Reading mutations in a nanobody against a DNA methyltransferase

The surface covered by this binder is a largely hydrophobic patch, made of a beta strand and the helices and loops around it. It belongs to a site-specific, adenine-specific DNA methyltransferase from Enterobacterales, and the sequence used may be just one domain of the enzyme. The binder is a nanobody of 124 residues. Every structure and every verdict on binding here comes from computation, not from experiment.

Target sequence: MRYPGGKGKCYQRLINLMPKHDTYIETHLGGGAVMRNKLPADRNIGIDLDQQVIDLWHGIDDVSCELVRGDAIAYLSTYSYQGNELVYADPP

Starting nanobody: EVQLVESGGGLVQPGGSLRLSCAASGRTSSIYFMGWYRQAPGKGRELVAGIFSSDGSTGYADSVKGRFTISRDNAKNTLYLQMNSLRPEDTAVYYCAFFPGGLISLGEGSFGYWGQGTLVTVSS

In silico complex, binder last:
């Protein structure tokens, strides 16, 4: 059964379950419902393979997010972990 | 509740192969991401390979791409890591991790299900 509404309160429930973190990484940024609705961490990183998604985000003035076009697992494997990172993945 | 047990580690010569297994027990129907991580002595834990349950897509760290293959057997509820062309730099404790929902940990944390690890030593 698909979720009623499709876009509703799923991201809010996820946000409420998140442990404390200083860096937030979203690996399949897309429209970024979680990134946009979550209280920003000190550092916020959005990753997407789709250049159109990256281009859309460059045009958004009121959200500060480091943007990465690339493969999520390749990026994460080279990330220098400090221990305070939270990764959210919502692949298509 | 999910419990994970890794096996298949051991001592192997450079250029050799090992296959790691991660046997899962309990309810895995809500698992969204399954991954193999490794931790070399004195280093942080790093993601090596992962598979998404939604479409079965896989990804790999650049350091292992072309040498390691992640796969799963849903009937046996088991995740595998086939490791070929092993190098001394692959020496580490290997952990499997299963994550309900889309939250993935890059280090030790209170969420996700983790095994206790299996040691792989690549040495002549």

Residues are numbered sequentially along each chain, with no antibody numbering scheme. In the starting model, the nanobody's CDR3 loop runs along the target strand from Glu85 to Tyr88, while CDR1, CDR2 and the framework meet around the target's helical Ile73. Each trial mutates the incumbent, meaning the best design so far, and is compared with it.

Trial 1. Changing Asp55 to Ser in CDR2 and Phe111 to Tyr in CDR3 leaves predicted binding about the same, so the starting design remains the incumbent. Asp55 only grazes the target's Pro92, while Phe111 rests against the target's Pro19 and Leu86. Neither replacement keeps a steady contact, which suggests that these contacts contribute little in this design.

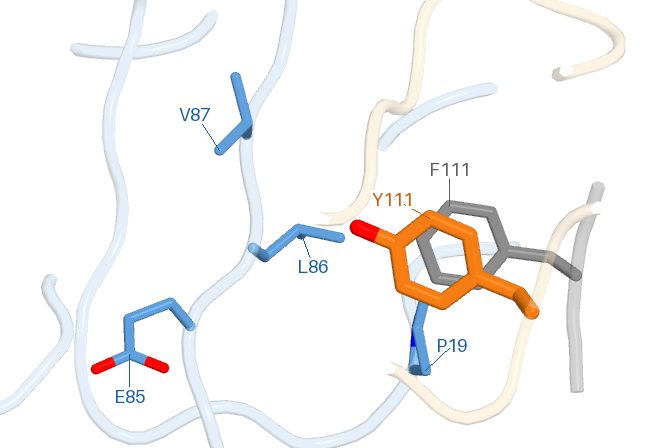
Phe111 to Tyr near the target's Pro19 and Leu86, with the old side chain in gray, the new one in orange and target residues in blue, as in all the close-ups. In every panel, a dashed line is a polar contact in that particular model; some don't hold up in repeat predictions, and the text doesn't count them.

Trial 2. Gly102 to Trp, in CDR3, is predicted to weaken binding and is set aside. Gly102 forms a backbone-to-backbone hydrogen bond with the target's Ala89, just past the end of the strand. The variant has no reliable modelled pose, so it is only an inference that a broad, rigid indole fits poorly beside this bond.

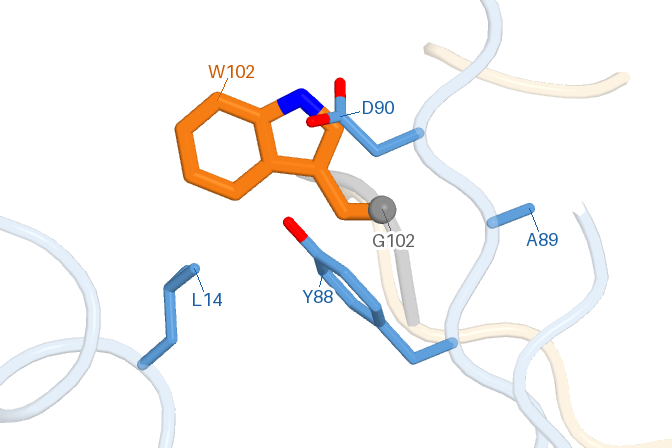
Gly102 to Trp, with the target's Tyr88, Ala89 and Asp90.

Trial 3. Phe52 to His in CDR2, together with Gly102 to Leu in CDR3, is disfavored by the calculation. The incumbent's Phe52 lies against the target's His28, Ile73, Ala89 and Pro91, a mostly nonpolar site that may suit a smaller, more polar ring less well. Leucine adds a branched hydrocarbon beside the bond to Ala89. The variant cannot be placed with confidence, and either mutation could be responsible.

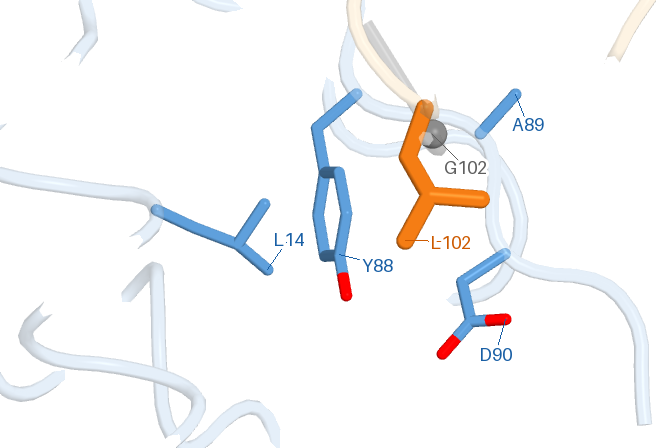
Gly102 to Leu, with the target's Leu14, Tyr88, Ala89 and Asp90.

Trial 4. With Tyr32 to His in CDR1 and Gly59 to Asp in CDR2, the modelled interaction gets weaker. Both original residues are peripheral: Tyr32 brushes the target's Ala89, and Gly59 its Ile73. Such light contacts do not explain the loss, and the variant's position on the target is uncertain.

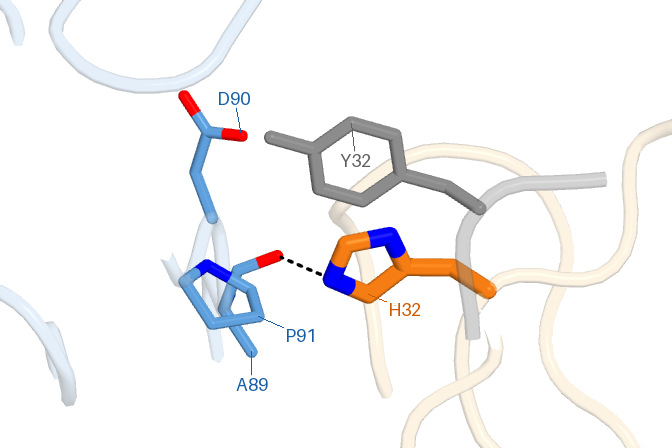
Tyr32 to His, beside the target's Ala89, Asp90 and Pro91.

Trial 5. Leu103 to Tyr, in CDR3, makes no clear difference to predicted binding, and the incumbent stays. Leu103 nestles among the target's Leu14, Met18, Leu86 and Tyr88. Tyrosine's ring might offer similar nonpolar surface, but no dependable pose emerges, so the tie is weak evidence that it fits.

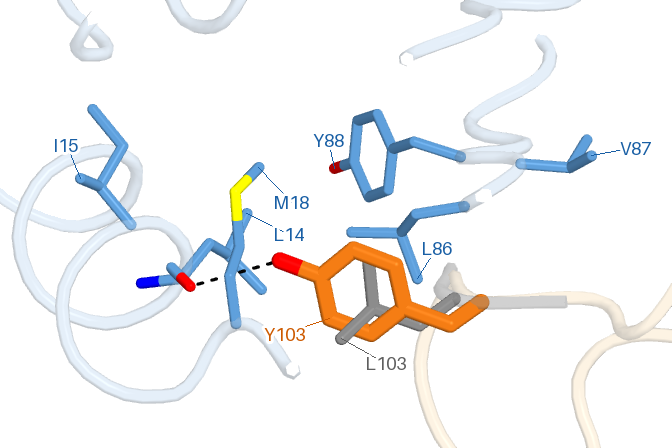
Leu103 to Tyr, among the target's Leu14, Met18, Leu86 and Tyr88.

Trial 6. Ile104 to Thr, in CDR3, is predicted to destabilize the complex. Ile104 holds the target's Val87 in two ways, through backbone hydrogen bonding and side-chain packing. Threonine keeps the beta branching that suits an extended backbone, but it is shorter and carries a hydroxyl. A poorer hydrophobic match to Val87 is plausible, though the variant has no trustworthy pose to confirm it.

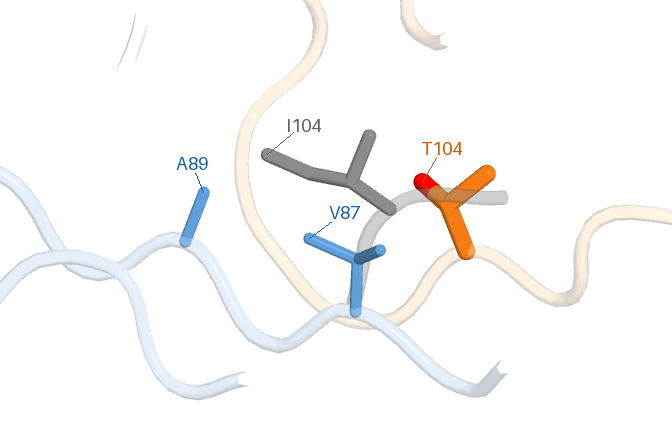
Ile104 to Thr, opposite the target's Val87 and Ala89.

Trial 7. When Phe52 to Arg in CDR2 accompanies Gly102 to Trp in CDR3, predicted binding is weaker. Arginine puts a charge where phenylalanine covers the target's Ile73, Ala89 and Pro91, and the model settles on no clear arrangement. Trp102 is already disfavored alone, so this pair says little about Arg52 itself.

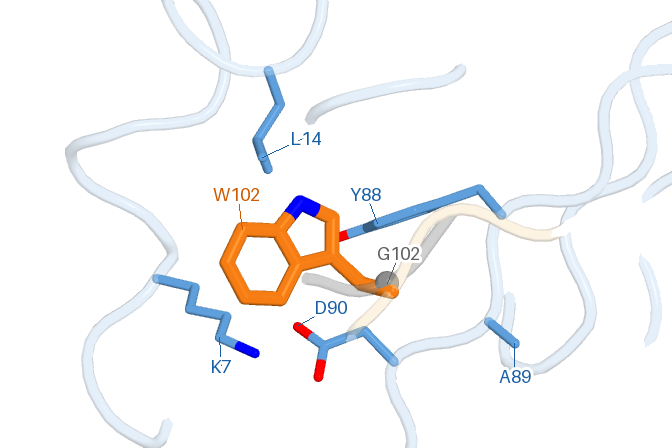
Gly102 to Trp, with the target's Lys7, Tyr88, Ala89 and Asp90.

Trial 8. Two CDR3 mutations, Leu103 to Met and Leu106 to Phe, together make the modelled interaction weaker. Leu103 occupies the cluster around the target's Leu14 and Met18, while Leu106 fits among the target's Leu76, Tyr79, Tyr81, Glu85 and Val87. Both replacements are hydrophobic, so shape or flexibility may be the difficulty. The pose is unresolved, and the two effects cannot be separated.

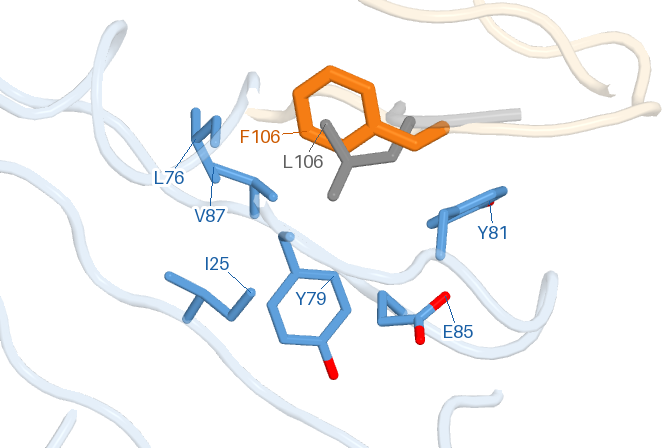
Leu106 to Phe, among the target's Leu76, Tyr79, Tyr81, Glu85 and Val87.

Trial 9. The calculation disfavors Ile104 to Tyr in CDR3. A long aromatic side chain replaces the compact one that sits against the target's Val87, and no convincing pose results. Since both threonine and tyrosine fall short, this position appears to prefer isoleucine's combination of size, shape and hydrophobicity.

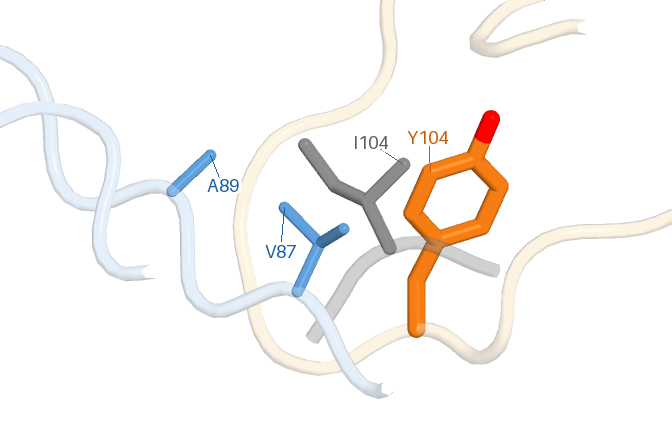
Ile104 to Tyr, opposite the target's Val87 and Ala89.

Trial 10. Gly102 to Lys, in CDR3, is predicted to strengthen binding, and this variant becomes the incumbent. The backbone hydrogen bond to the target's Ala89 survives. The new side chain also lies against the target's Tyr88 and Asp90 and forms a salt bridge with Asp90. There is evidently room for a side chain here. Lysine probably gains where tryptophan does not because its slim, flexible chain can follow the surface and bring a positive charge to the acid, something leucine cannot do either.

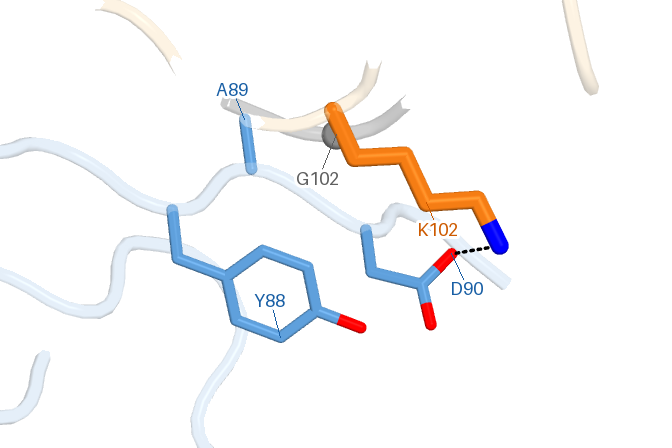
Gly102 to Lys, with the target's Tyr88, Ala89 and Asp90.

Trial 11. Gly59 to Lys in CDR2, combined with Ile104 to Val in CDR3, is predicted to weaken binding greatly. Gly59 lightly touches the target's Asp71 and Ile73, but a nearby acid does not guarantee that a lysine will find a salt bridge. Valine removes one carbon from the side chain packed against the target's Val87. With no reliable pose, the loss cannot be assigned to either change.

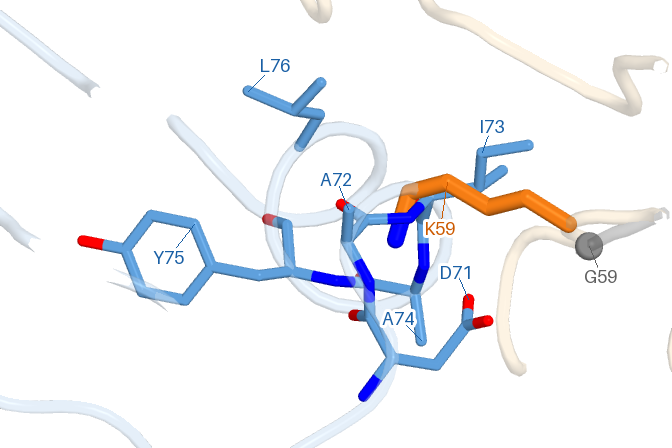
Gly59 to Lys near the target's Asp71 and Ile73, with the variant laid onto the earlier design's pose.

Trial 12. With Glu108 to Pro and Phe111 to Leu, both in CDR3, predicted binding is much stronger, and the pair joins Lys102 in the incumbent. Glu108 has no lasting contact, whereas Pro108 sits against the target's Tyr81 and hydrogen-bonds to it through its backbone. Leu111 keeps phenylalanine's contact with the target's Pro19.

The nanobody framework also engages: the backbone of Gly44 hydrogen-bonds to the target's Ser80, and Arg45 forms a backbone-to-backbone bond with Tyr81. Proline restricts backbone motion and may hold CDR3 in a shape that lets this target loop settle against the framework. Neither mutation is tested alone, so the credit belongs to the pair.

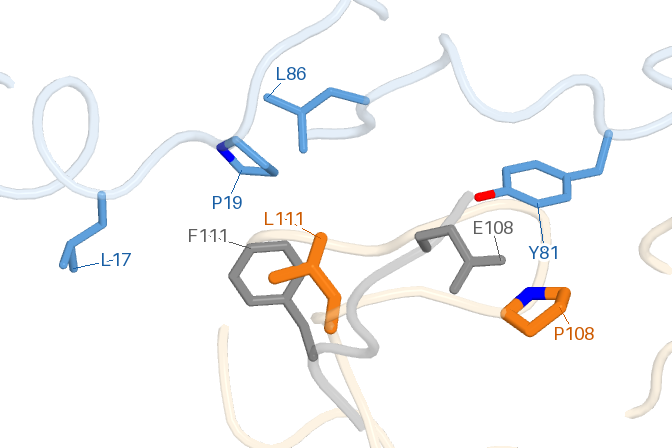
Phe111 to Leu and Glu108 to Pro, with the target's Pro19, Tyr81 and Leu86.

Trial 13. Gly107 to Thr, in CDR3, is predicted to destabilize the complex, so it is not kept. Either residue only skims the target's Tyr81, and the losses appear elsewhere. The framework bonds from Gly44 and Arg45 to the target's Ser80 and Tyr81 disappear, and Leu106 loses contact with the target's Glu85. Glycine may permit a loop conformation that is harder to reach with a side chain present.

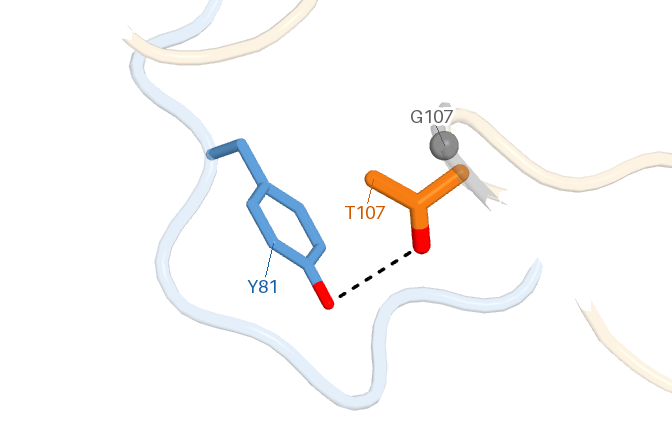
Gly107 to Thr, beside the target's Tyr81.

Trial 14. The modelled interaction gets far weaker with Ile104 to Asn in CDR3. Asparagine retains the backbone bonding to the target's Val87 but loses the side-chain packing. Both framework bonds to the Ser80 and Tyr81 loop go too, as does the contact of Leu106 with the target's Tyr79. New contacts, from the binder's Leu47 to Ser77 and from its Asp55 to Pro91, do not compensate. Backbone pairing alone seems insufficient at this position.

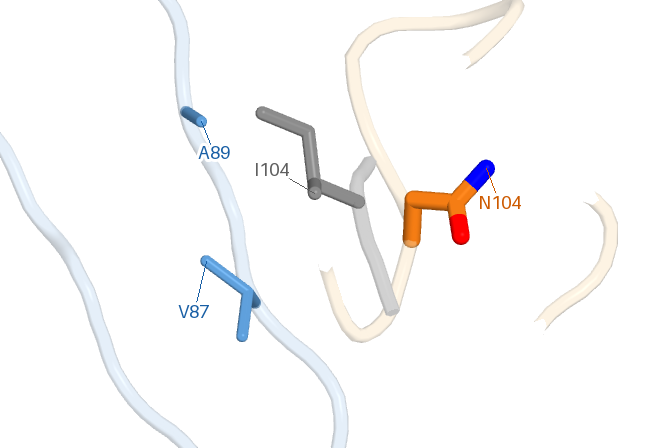
Ile104 to Asn, opposite the target's Val87 and Ala89.

Trial 15. Leu106 to Phe with Pro108 to Ile, both in CDR3, is strongly disfavored by the calculation. Phe106 still reaches the target's Leu76, Tyr81 and Val87, but no longer Tyr79 or Glu85. Ile108 keeps neither of proline's interactions with Tyr81. The framework bonds from Gly44 and Arg45 vanish, and the binder's Phe33 leaves the target's Ile73. The pattern suggests a wider shift in how the nanobody sits, which either mutation might cause.

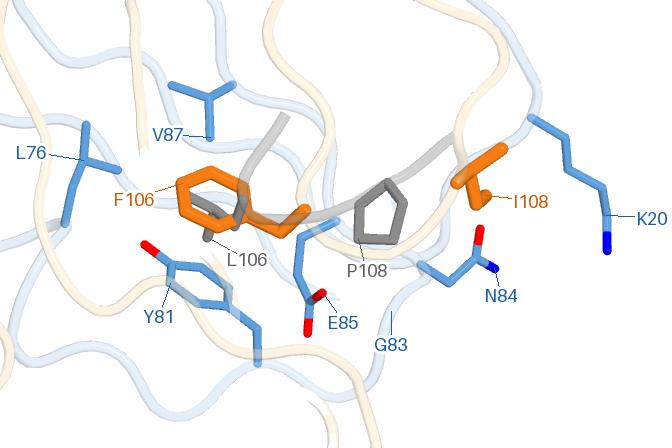
Leu106 to Phe and Pro108 to Ile, with the target's Leu76, Tyr81, Glu85 and Val87.

Trial 16. Changing Leu106 to Ile and Leu111 to Ile in CDR3 leaves predicted binding much weaker. The first leucine fills the site between the target's Leu76, Tyr81 and Val87, and the second touches its Pro19. Isoleucine has the same atoms but branches closer to the backbone, which could alter either packing or loop shape. The variant cannot be positioned reliably, so which change matters remains open.

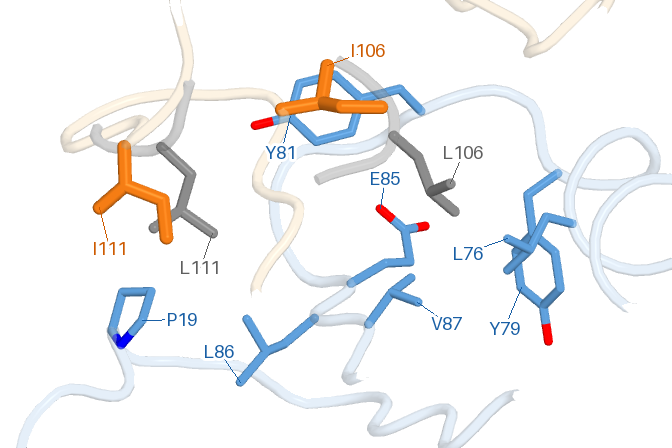
Leu106 to Ile and Leu111 to Ile near the target's Pro19, Leu76, Tyr81 and Val87, with the variant laid onto the earlier design's pose.

Trial 17. Leu106 to Lys, in CDR3, is predicted to destabilize the complex severely. Although the target's Glu85 borders this site, the leucine's other partners are Leu76, Tyr79, Tyr81 and Val87. No credible pose is found, but a likely explanation is that lysine gives up a close hydrophobic fit and brings a charge that is costly to bury.

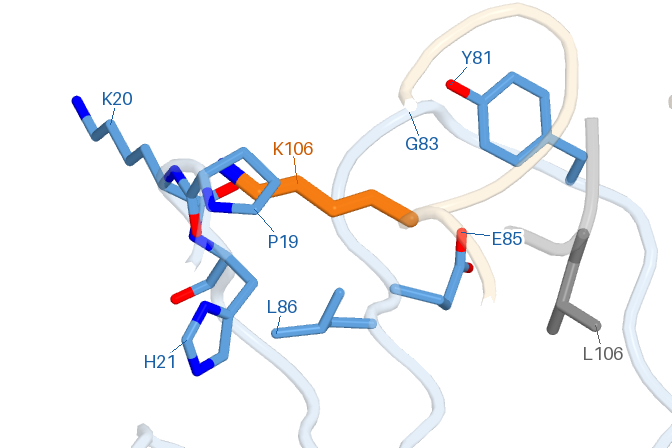
Leu106 to Lys near the target's Tyr81 and Glu85, with the variant laid onto the earlier design's pose.

Trial 18. Gly107 to Tyr, in CDR3, is predicted to weaken binding, and the incumbent stands. Tyrosine makes no steady contact in place of glycine's light touch on the target's Tyr81. The binder's Tyr32 gains a hydrogen bond to the backbone of Ala89, but its Phe52 loses the target's Ile73, and the Gly44 and Arg45 bonds are lost again. Two very different side chains cost the same framework bonds, supporting the idea that glycine serves the loop's shape.

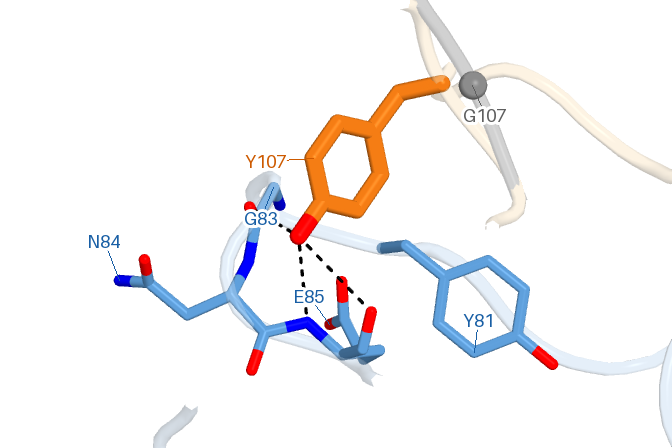
Gly107 to Tyr, near the target's Tyr81, Gly83, Asn84 and Glu85.

The best design overall is the one from trial 12, carrying Gly102 to Lys, Glu108 to Pro and Phe111 to Leu. Its predicted binding is much stronger than that of the start, although its interface is modelled with only moderate confidence.

Final nanobody: EVQLVESGGGLVQPGGSLRLSCAASGRTSSIYFMGWYRQAPGKGRELVAGIFSSDGSTGYADSVKGRFTISRDNAKNTLYLQMNSLRPEDTAVYYCAFFPGKLISLGPGSLGYWGQGTLVTVSS

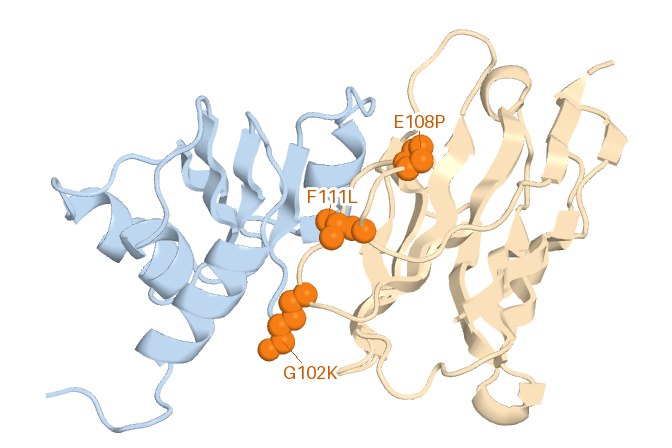
The whole final complex, with the target in pale blue, the binder in pale orange and the side chains that differ from the start as orange spheres.

For this target, the predictions favor a CDR3 that pairs its backbone with the target's Val87 and Ala89 and backs those bonds with well-fitted side chains. Binder position 102 does best with a flexible, positively charged lysine reaching the target's Asp90. Position 104 prefers isoleucine against Val87, and position 106 prefers leucine in the hydrophobic site around Leu76, Tyr79 and Tyr81. Leu103 covers the target's cluster of Leu14, Leu17, Met18, Leu86 and Tyr88, with doubtful evidence that tyrosine could substitute.

The models also favor Gly107 followed by the combination of Pro108 on the target's Tyr81 and Leu111 on its Pro19, an arrangement in which the framework's Gly44 and Arg45 bond to the Ser80 and Tyr81 loop. The binder's Phe33, Leu47 and Phe52 supply hydrophobic cover for the target's Ile73, though none is mutated alone. The predictions argue against tryptophan at 102, polar or aromatic replacements at 104, a positive charge at 106 and added bulk at 107. Even conservative hydrophobic swaps at 104 and 106 deserve caution, since every variant containing one is predicted to bind more weakly.